Fitting a minibinder to a nucleotidyltransferase

An exposed tryptophan and a few leucines, interspersed with charged side chains, pose an awkward problem for a binder. It has to cover the greasy groups without leaving the neighboring charges cut off from both water and a partner. That was the task on this helical face of a putative nucleotidyltransferase from Gammaproteobacteria.

Target sequence: MESPARNEIHNESALLEALAELAAENADIAVLWLYGSRATGHATAISDIDLAIAFERHDESAWEHRLRPETLALEWAQSLELPSSQLSIVDINTAPIHLALNIIKADRVLYVRDPSRLAREENRISSIWEIDHLHHQRQAE

Starting minibinder, 85 residues: SLEERIEKAFRDFLREIAEILREFFEETRKLIREFAEDGGESGGMSLESLIEKIILYLILLPRLIKKEPRFFPDEVERLIEEDLQ

Backbone model:
């Protein structure tokens, strides 16, 4: 795989701006985070694009809830002309707690529709992690 | 033992896959029922649209399976790391 040209949407800055624009166009997205190697500055052009989303709407079924991030990932990969395997989206509300905590601690927010929703998610995740951490500590005893 | 923990992890993983597949079959059945009730080409969902949606579900299944918290390859790696300490 060859490095993308500087003037294409595939350079890092243009990529992140395009992602923020895609999020802004979708009313079901309240917050978009970047995490993983691109959030820590250790990424290359072929590195995965790891995203997390706080969705606005409540889905009717468990199936639709599971599909939403994956359907979006396919759509965004197509729009950005990226391999679909390179783009990963997790729902922040169903992500494993250790991942969710890492995401909010990295604080690489690409888009916010509602800042109060961002704050509520940060509080929720911190609270859940404290409970999970306490449970793990007790099992180690 | 490590073997017992790996076997449990595999069984847990299979149970998660079974749940995802159950949901997939239930939703596919709903689509087929909706298609049958609307008479196919009479202004409801076409057969082509039904098939395309089912194919989309099949394309998404591997992504759903790999995102399960108990995805077996990741869980085995974790268990081995714990055993080494």
């Amino acid at each position: 795989m060859e490095s993308p040209a500087r003037n294409e949407i595939h350079n890092e800055s243009a990529l992140l701006e395009a992602l923020a624009e895609l999020a802004a166009e979708n009313a079901d997205i309240a917050v978009l985070w970047l995490y993983g190697s691109r959030a820590t500055g250790h990424a290359t052009a072929i590195s995965d694009i790891d995203l997390a989303i706080a969705f606005e709407r409540h889905d009717e079924s468990a199936w639709e809830h599971r599909l939403r991030p994956e359907t979006l990932a396919l759509e965004w990969a197509q729009s950005l002309e990226l391999p679909s395997s390179q783009l990963s989206i997790v729902d922040i509300n169903t992500a494993p707690i250790h991942l969710a905590l890492n995401i909010i601690k990295a604080d690489r927010v690409l888009y916010v529709r509602d800042p109060s929703r961002l704050a509520r998610e940060e509080n929720r995740i911190s609270s859940i992690w404290e409970i999970d951490h306490l449970h793990h500590q007790r099992q180690a005893e | 033992s490590l073997e017992e923990r790996i076997e449990k992890a595999f069984r847990d993983f299979l149970r998660e896959i079974a749940e995802i597949l159950r949901e997939f079959f239930e939703e596919t059945r709903k689509l087929i029922r909706e298609f049958a009730e609307d008479g196919g080409e009479s202004g409801g969902m076409s057969l082509e649209s039904l098939i395309e949606k089912i194919i989309l579900y099949l394309i998404l299944l591997p992504r759903l399976i790999k995102k399960e918290p108990r995805f077996f390859p990741d869980e085995v790696e974790r268990l081995i790391e714990e055993d080494l300490q």

All structures and outcomes here were predicted by computer, and none was tested in the lab.

At the start, the binder's first helix laid E23, F24 and E27 against target W63. Its second helix set Y57, L60 and L64 along target W63, L67 and L74, while binder R63 and K67 paired with target E70. Each round made two mutations in the current lead, the best binder so far.

Round 1 tried Y57K and L60T, and the predicted effect was negative. Binder Y57 had rested on target W63 and L67, and L60 on target L67, E70 and L74. The variant could not be placed reliably, but a charged lysine and a small threonine would probably cover this oily strip less well.

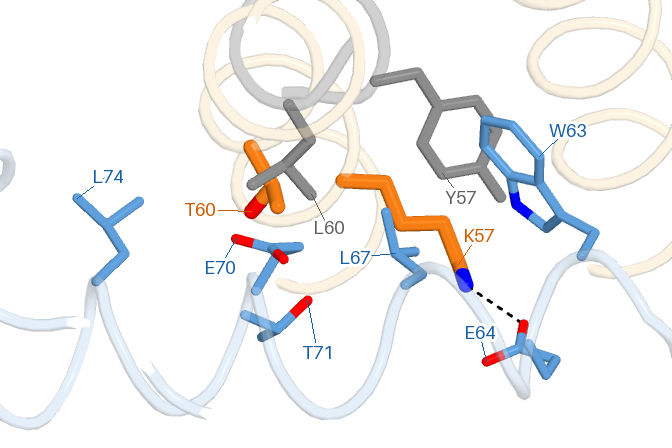
Y57K and L60T near target W63, L67, E70 and L74, with old side chains gray, new ones orange and target residues blue. These views use one predicted model apiece and draw its polar contacts as dashes; the text follows the consensus of the predictions, so the two can differ.

In round 2, E27M and L64E were predicted to impair binding severely. Both original side chains had touched target W63, and L64 also met target R66. No dependable arrangement emerged. Pushing a carboxylate into a leucine's place is a plausible cause, though the methionine may have contributed.

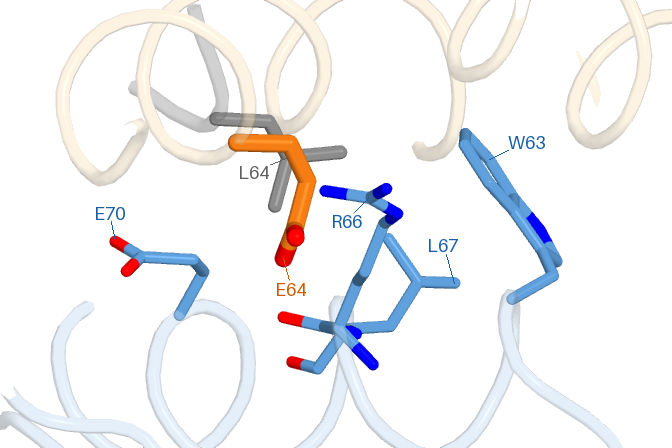
L64E among target W63, R66, L67 and E70, with the variant overlaid on the earlier pose.

F24Y and K67S, in round 3, left predicted binding about the same. Tyrosine kept the ring contact with target W63. Serine gave up the lysine's salt bridge to target E70 and its hydrogen bond to the backbone of target I89, but formed its own hydrogen bond to E70, perhaps in compensation. Neither mutation was kept.

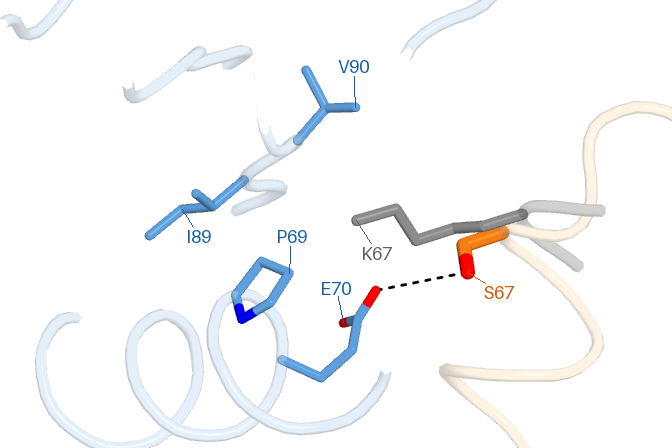
K67S beside target E70 and I89.

Round 4 combined E27Q with Y57S, for a neutral predicted effect. Both new residues still touched target W63. Serine lost the contact with target L67 but hydrogen-bonded to W63, glutamine bonded to target S61, and binder I20 joined the packing on the tryptophan. These exchanges apparently balanced out, and the starting design remained the current lead.

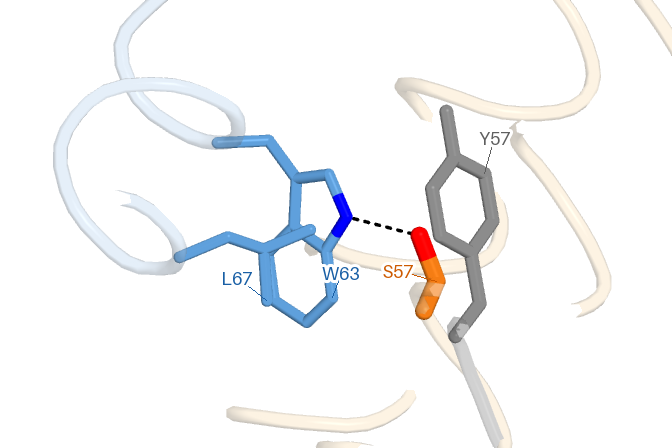
Y57S next to target W63 and L67.

For E19R and L60E in round 5, the predicted effect was strongly negative. Binder E19 had only grazed target R66, whereas L60 sat against target L67, E70 and L74. The new complex was too uncertain to read, but a glutamate between two leucines and beside another acid seems the likelier problem.

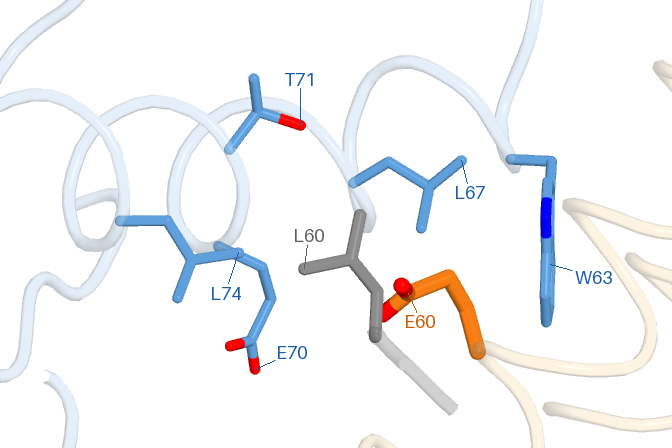
L60E among target L67, E70 and L74.

Round 6 introduced F24W and L60F, which were predicted to impair binding. Binder F24 had leaned on target W63, and L60 had fitted between target L67 and L74. Both replacements were still hydrophobic, so bulk or shape may have been the trouble, although there was no trustworthy structure in which to check.

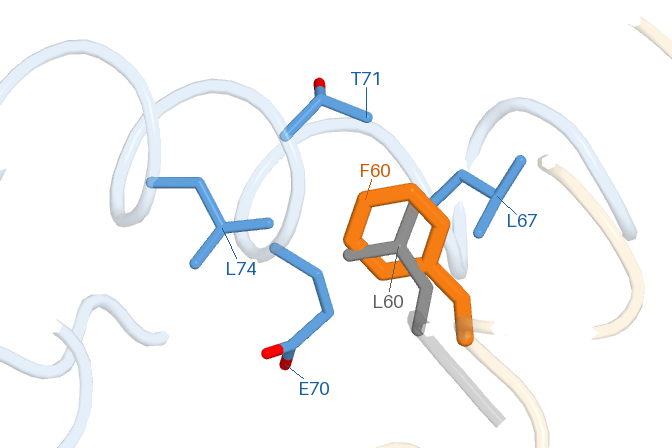
L60F near target L67, E70, T71 and L74.

L64K and E68L followed in round 7, with a large negative predicted effect. They removed the leucine lying against target W63 and R66, along with a glutamate paired to that arginine. The binder's placement became uncertain. As in round 2, a charge at position 64 was suspect, but it had not been tested alone.

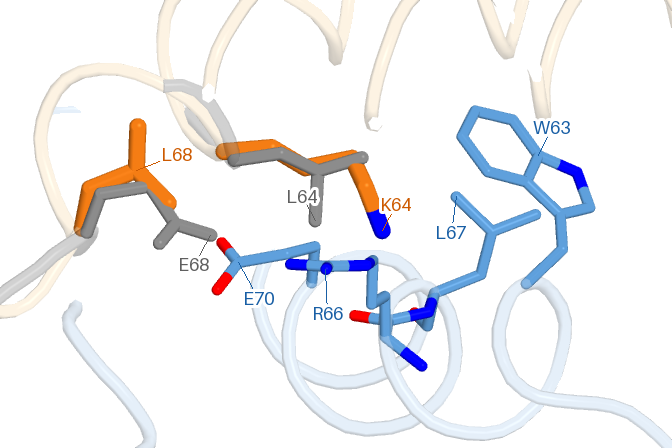
L64K and E68L near target W63 and R66, with the variant superimposed on the earlier pose.

Round 8 brought E19D and F71W, which were predicted to improve binding. On the second helix, F71 had lacked a consistent partner, whereas tryptophan reached target L99. Aspartate 19 made no lasting contact. Binder E16 replaced E68 in pairing with target R66, and binder R70 gained salt bridges to target D48 and D50. The wider footprint may explain the gain, and both mutations entered the current lead.

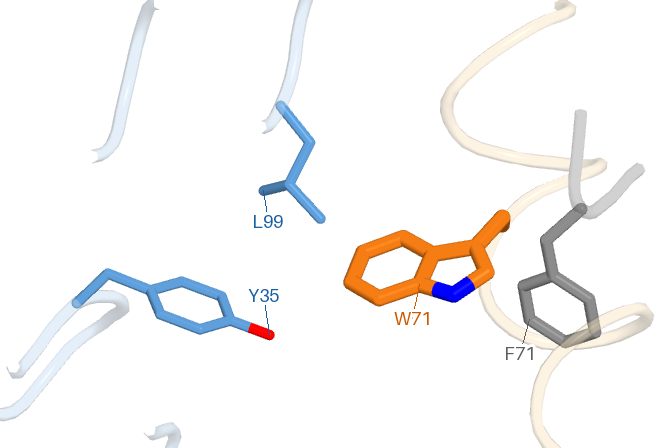
F71W beside target Y35 and L99, with the old binder overlaid on the new pose.

Y57S and I59P, in round 9, were predicted to impair binding sharply. Binder Y57 had covered target W63 and L67, while I59 merely brushed target L74. The variant found no convincing fit. Since serine 57 had been tolerated earlier, suspicion fell on proline, which lacks the backbone hydrogen needed in the middle of a helix.

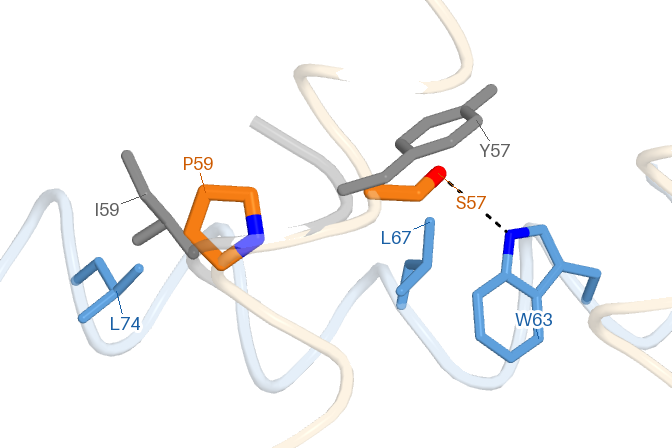
Y57S and I59P near target W63, L67 and L74.

Round 10 tested E16K and Y57D, and predicted binding hardly moved. Lysine 16 lost the salt bridge to target R66. Aspartate 57, like serine before it, let go of target L67 but touched and hydrogen-bonded to target W63. A new pairing of binder K53 with target E64 may have offset the losses. The current lead stood.

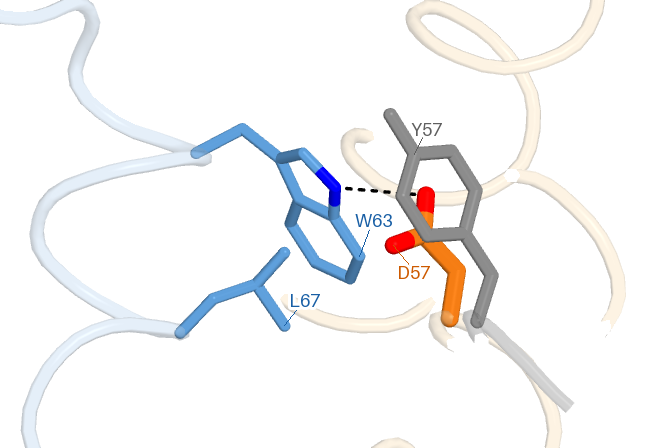
Y57D beside target W63 and L67.

With Y57L and K67R in round 11, the predicted effect was heavily negative. The tyrosine had lain on target W63 and L67, and the lysine had linked target E70 to the backbone of target I89. No reliable pose was found, and the old contacts do not explain the drop, since both positions had accepted more drastic changes.

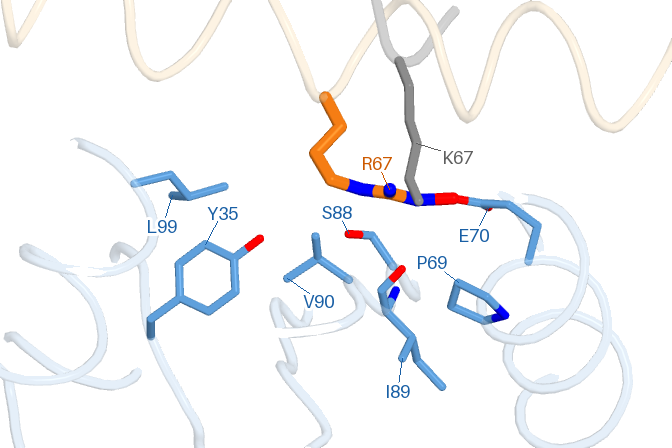
K67R near target E70, I89 and V90.

Round 12's mutations, E23K and R78L, were predicted to impair binding. Lysine 23 still touched target W63 but forfeited the salt bridge to target R66. Leucine 78 stayed against target H98 without the arginine's hydrogen bond, and binder F24 slipped off target W63. Either lost polar link could have mattered.

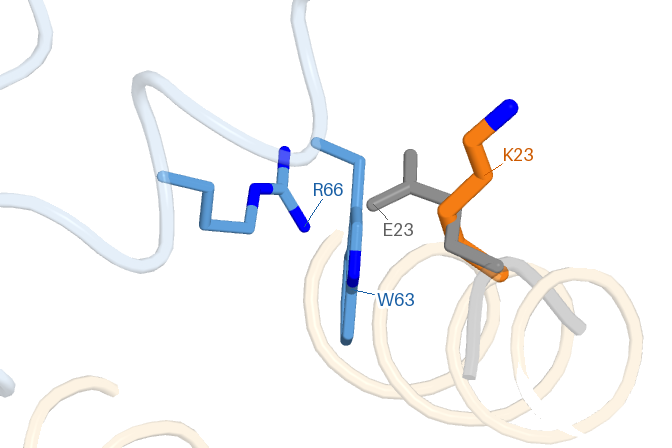
E23K next to target W63 and R66.

In round 13, L56R and W71F had a positive predicted effect. Leucine 56 had made no regular contact, but arginine formed a salt bridge with target E64 and a hydrogen bond with target T71. The restored phenylalanine now lay against target P96 and L99, while binder L64 reached target L67 and binder K67 reached target V90. The long, positive arginine seemed well suited to this acidic edge, though its share was not isolated. This variant became the current lead.

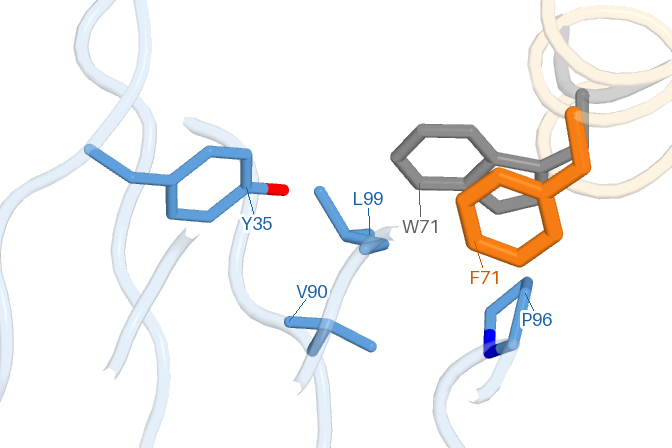
W71F among target Y35, V90, P96 and L99.

Round 14 paired Y57V with F71S and was predicted to impair binding greatly. It removed one ring from target W63 and L67 and another from target P96 and L99, leaving no credible model of the complex. Thinning both hydrophobic contacts at once may have been too much, and valine is also a poor helix former.

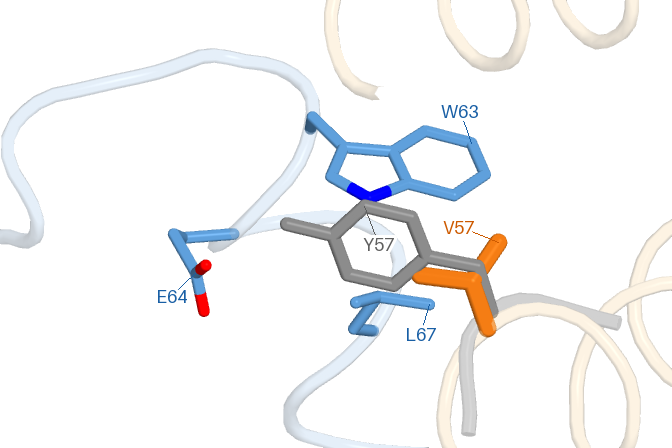
Y57V near target W63, E64 and L67.

A36I and R70K made no appreciable difference to predicted binding in round 15. Position 36 stayed out of the interface. Binder R70 by now only skimmed target D48 and S88, and lysine made a salt bridge to target D50, but binder K67 lost its contact with target V90. The pair was set aside.

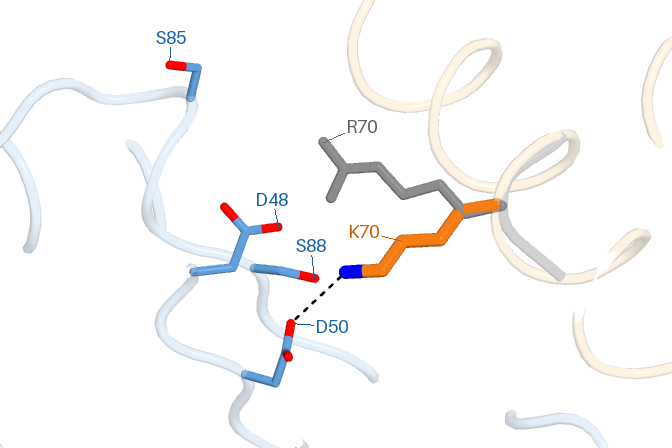
R70K beside target D48, D50 and S88.

Round 16 made I59V and K67D, with essentially no predicted effect. Valine, like isoleucine, scarcely reached target L74. Aspartate lost the lysine's polar links and put a negative charge near target E70, while binder F71 left target P96. The contacts do not explain why this cost so little. The current lead was unchanged.

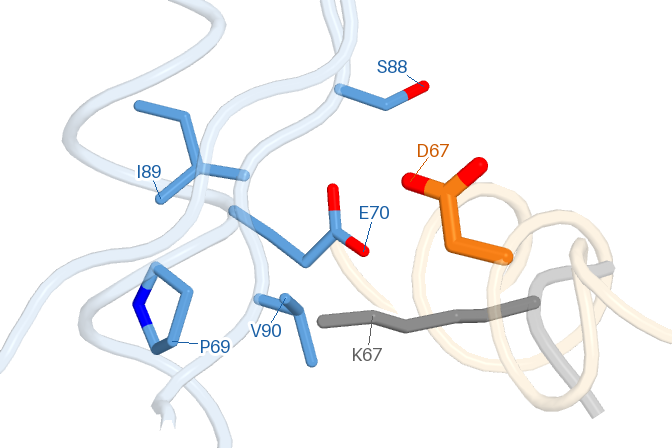
K67D near target E70, I89 and V90.

I32T and P73R, in round 17, were predicted to improve binding. Neither position held a stable contact with the target before or after, and binder K67 simply shifted its packing from target V90 to E70. Replacing a proline may have steadied the second helix, but the threonine could also have played a part. Both were carried forward.

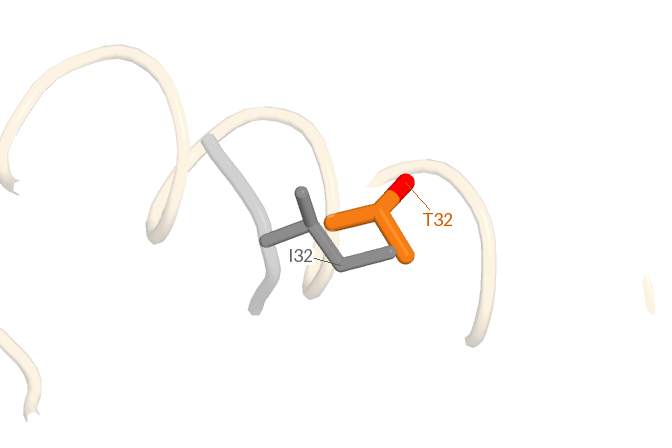
I32T, with no target residue near enough to be drawn.

Round 18 tried E23Q and D83A, and predicted binding held level. Glutamine remained against target W63 and replaced the salt bridge to target R66 with a hydrogen bond, while position 83 stayed clear of the target. A neutral partner apparently served that arginine well enough, though neither mutation was adopted.

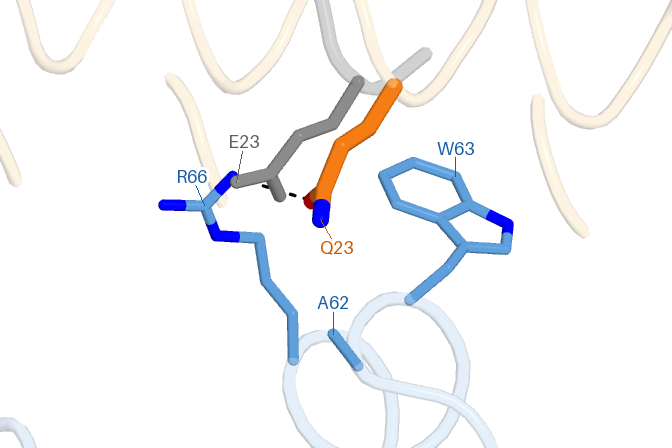
E23Q beside target A62, W63 and R66.

In round 19, E27V and R63W had a strongly negative predicted effect. Valine kept the contact with target W63. Binder R63 had paired with target E70 and hydrogen-bonded to the backbone of target S84 and L87. Its replacement rested on target E70, S84 and S85 without those bonds, and binder R56 lost its hydrogen bond to target T71. Dismantling this polar network was probably the larger cost.

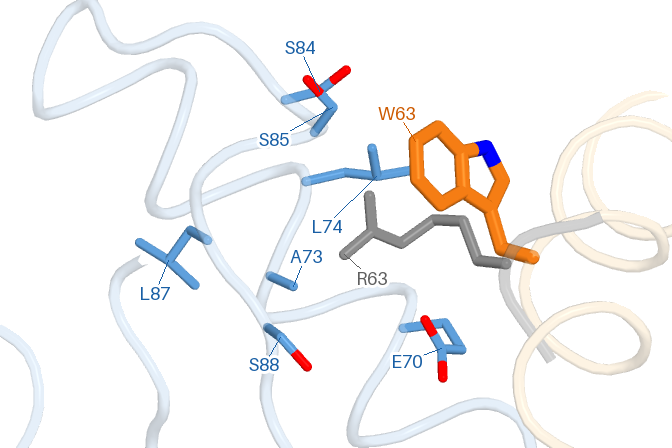
Binder R63W among target E70, S84, S85 and L87.

The best design overall came from round 17 and differed from the start by E19D, I32T, L56R and P73R, position 71 having returned to phenylalanine. Its interface was modelled with confidence, and it was predicted to bind far better than the starting design.

Final sequence: SLEERIEKAFRDFLREIADILREFFEETRKLTREFAEDGGESGGMSLESLIEKIIRYLILLPRLIKKEPRFFRDEVERLIEEDLQ

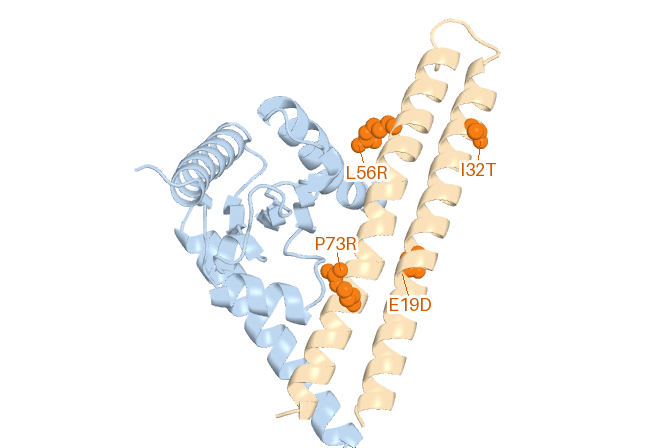
The final complex, with the target pale blue, the binder pale orange and side chains that differ from the start as orange spheres.

For this target, the predictions favored a hydrophobic center with matched polar edges. Leucines at binder positions 60 and 64 covered the strip from target W63 to L74, and every pair of mutations that replaced either fared worse. An aromatic ring at 24 sat against target W63, and another at 71 extended the interface to target L99. At the edges, the favored pattern was arginine at 63 for target E70 and the nearby backbone, arginine at 56 for target E64 and T71, glutamate or glutamine at 23 for target R66, and possibly arginine at 78 for target H98.

Binder positions 57 and 67 accepted serine or aspartate, although variants with other replacements there did poorly. Because mutations came in pairs, each preference remains an inference. With that caution, the predictions argued against charge at 60 or 64, extra bulk at 60, a positive residue facing target R66, an aromatic in place of binder R63, and proline within the second helix.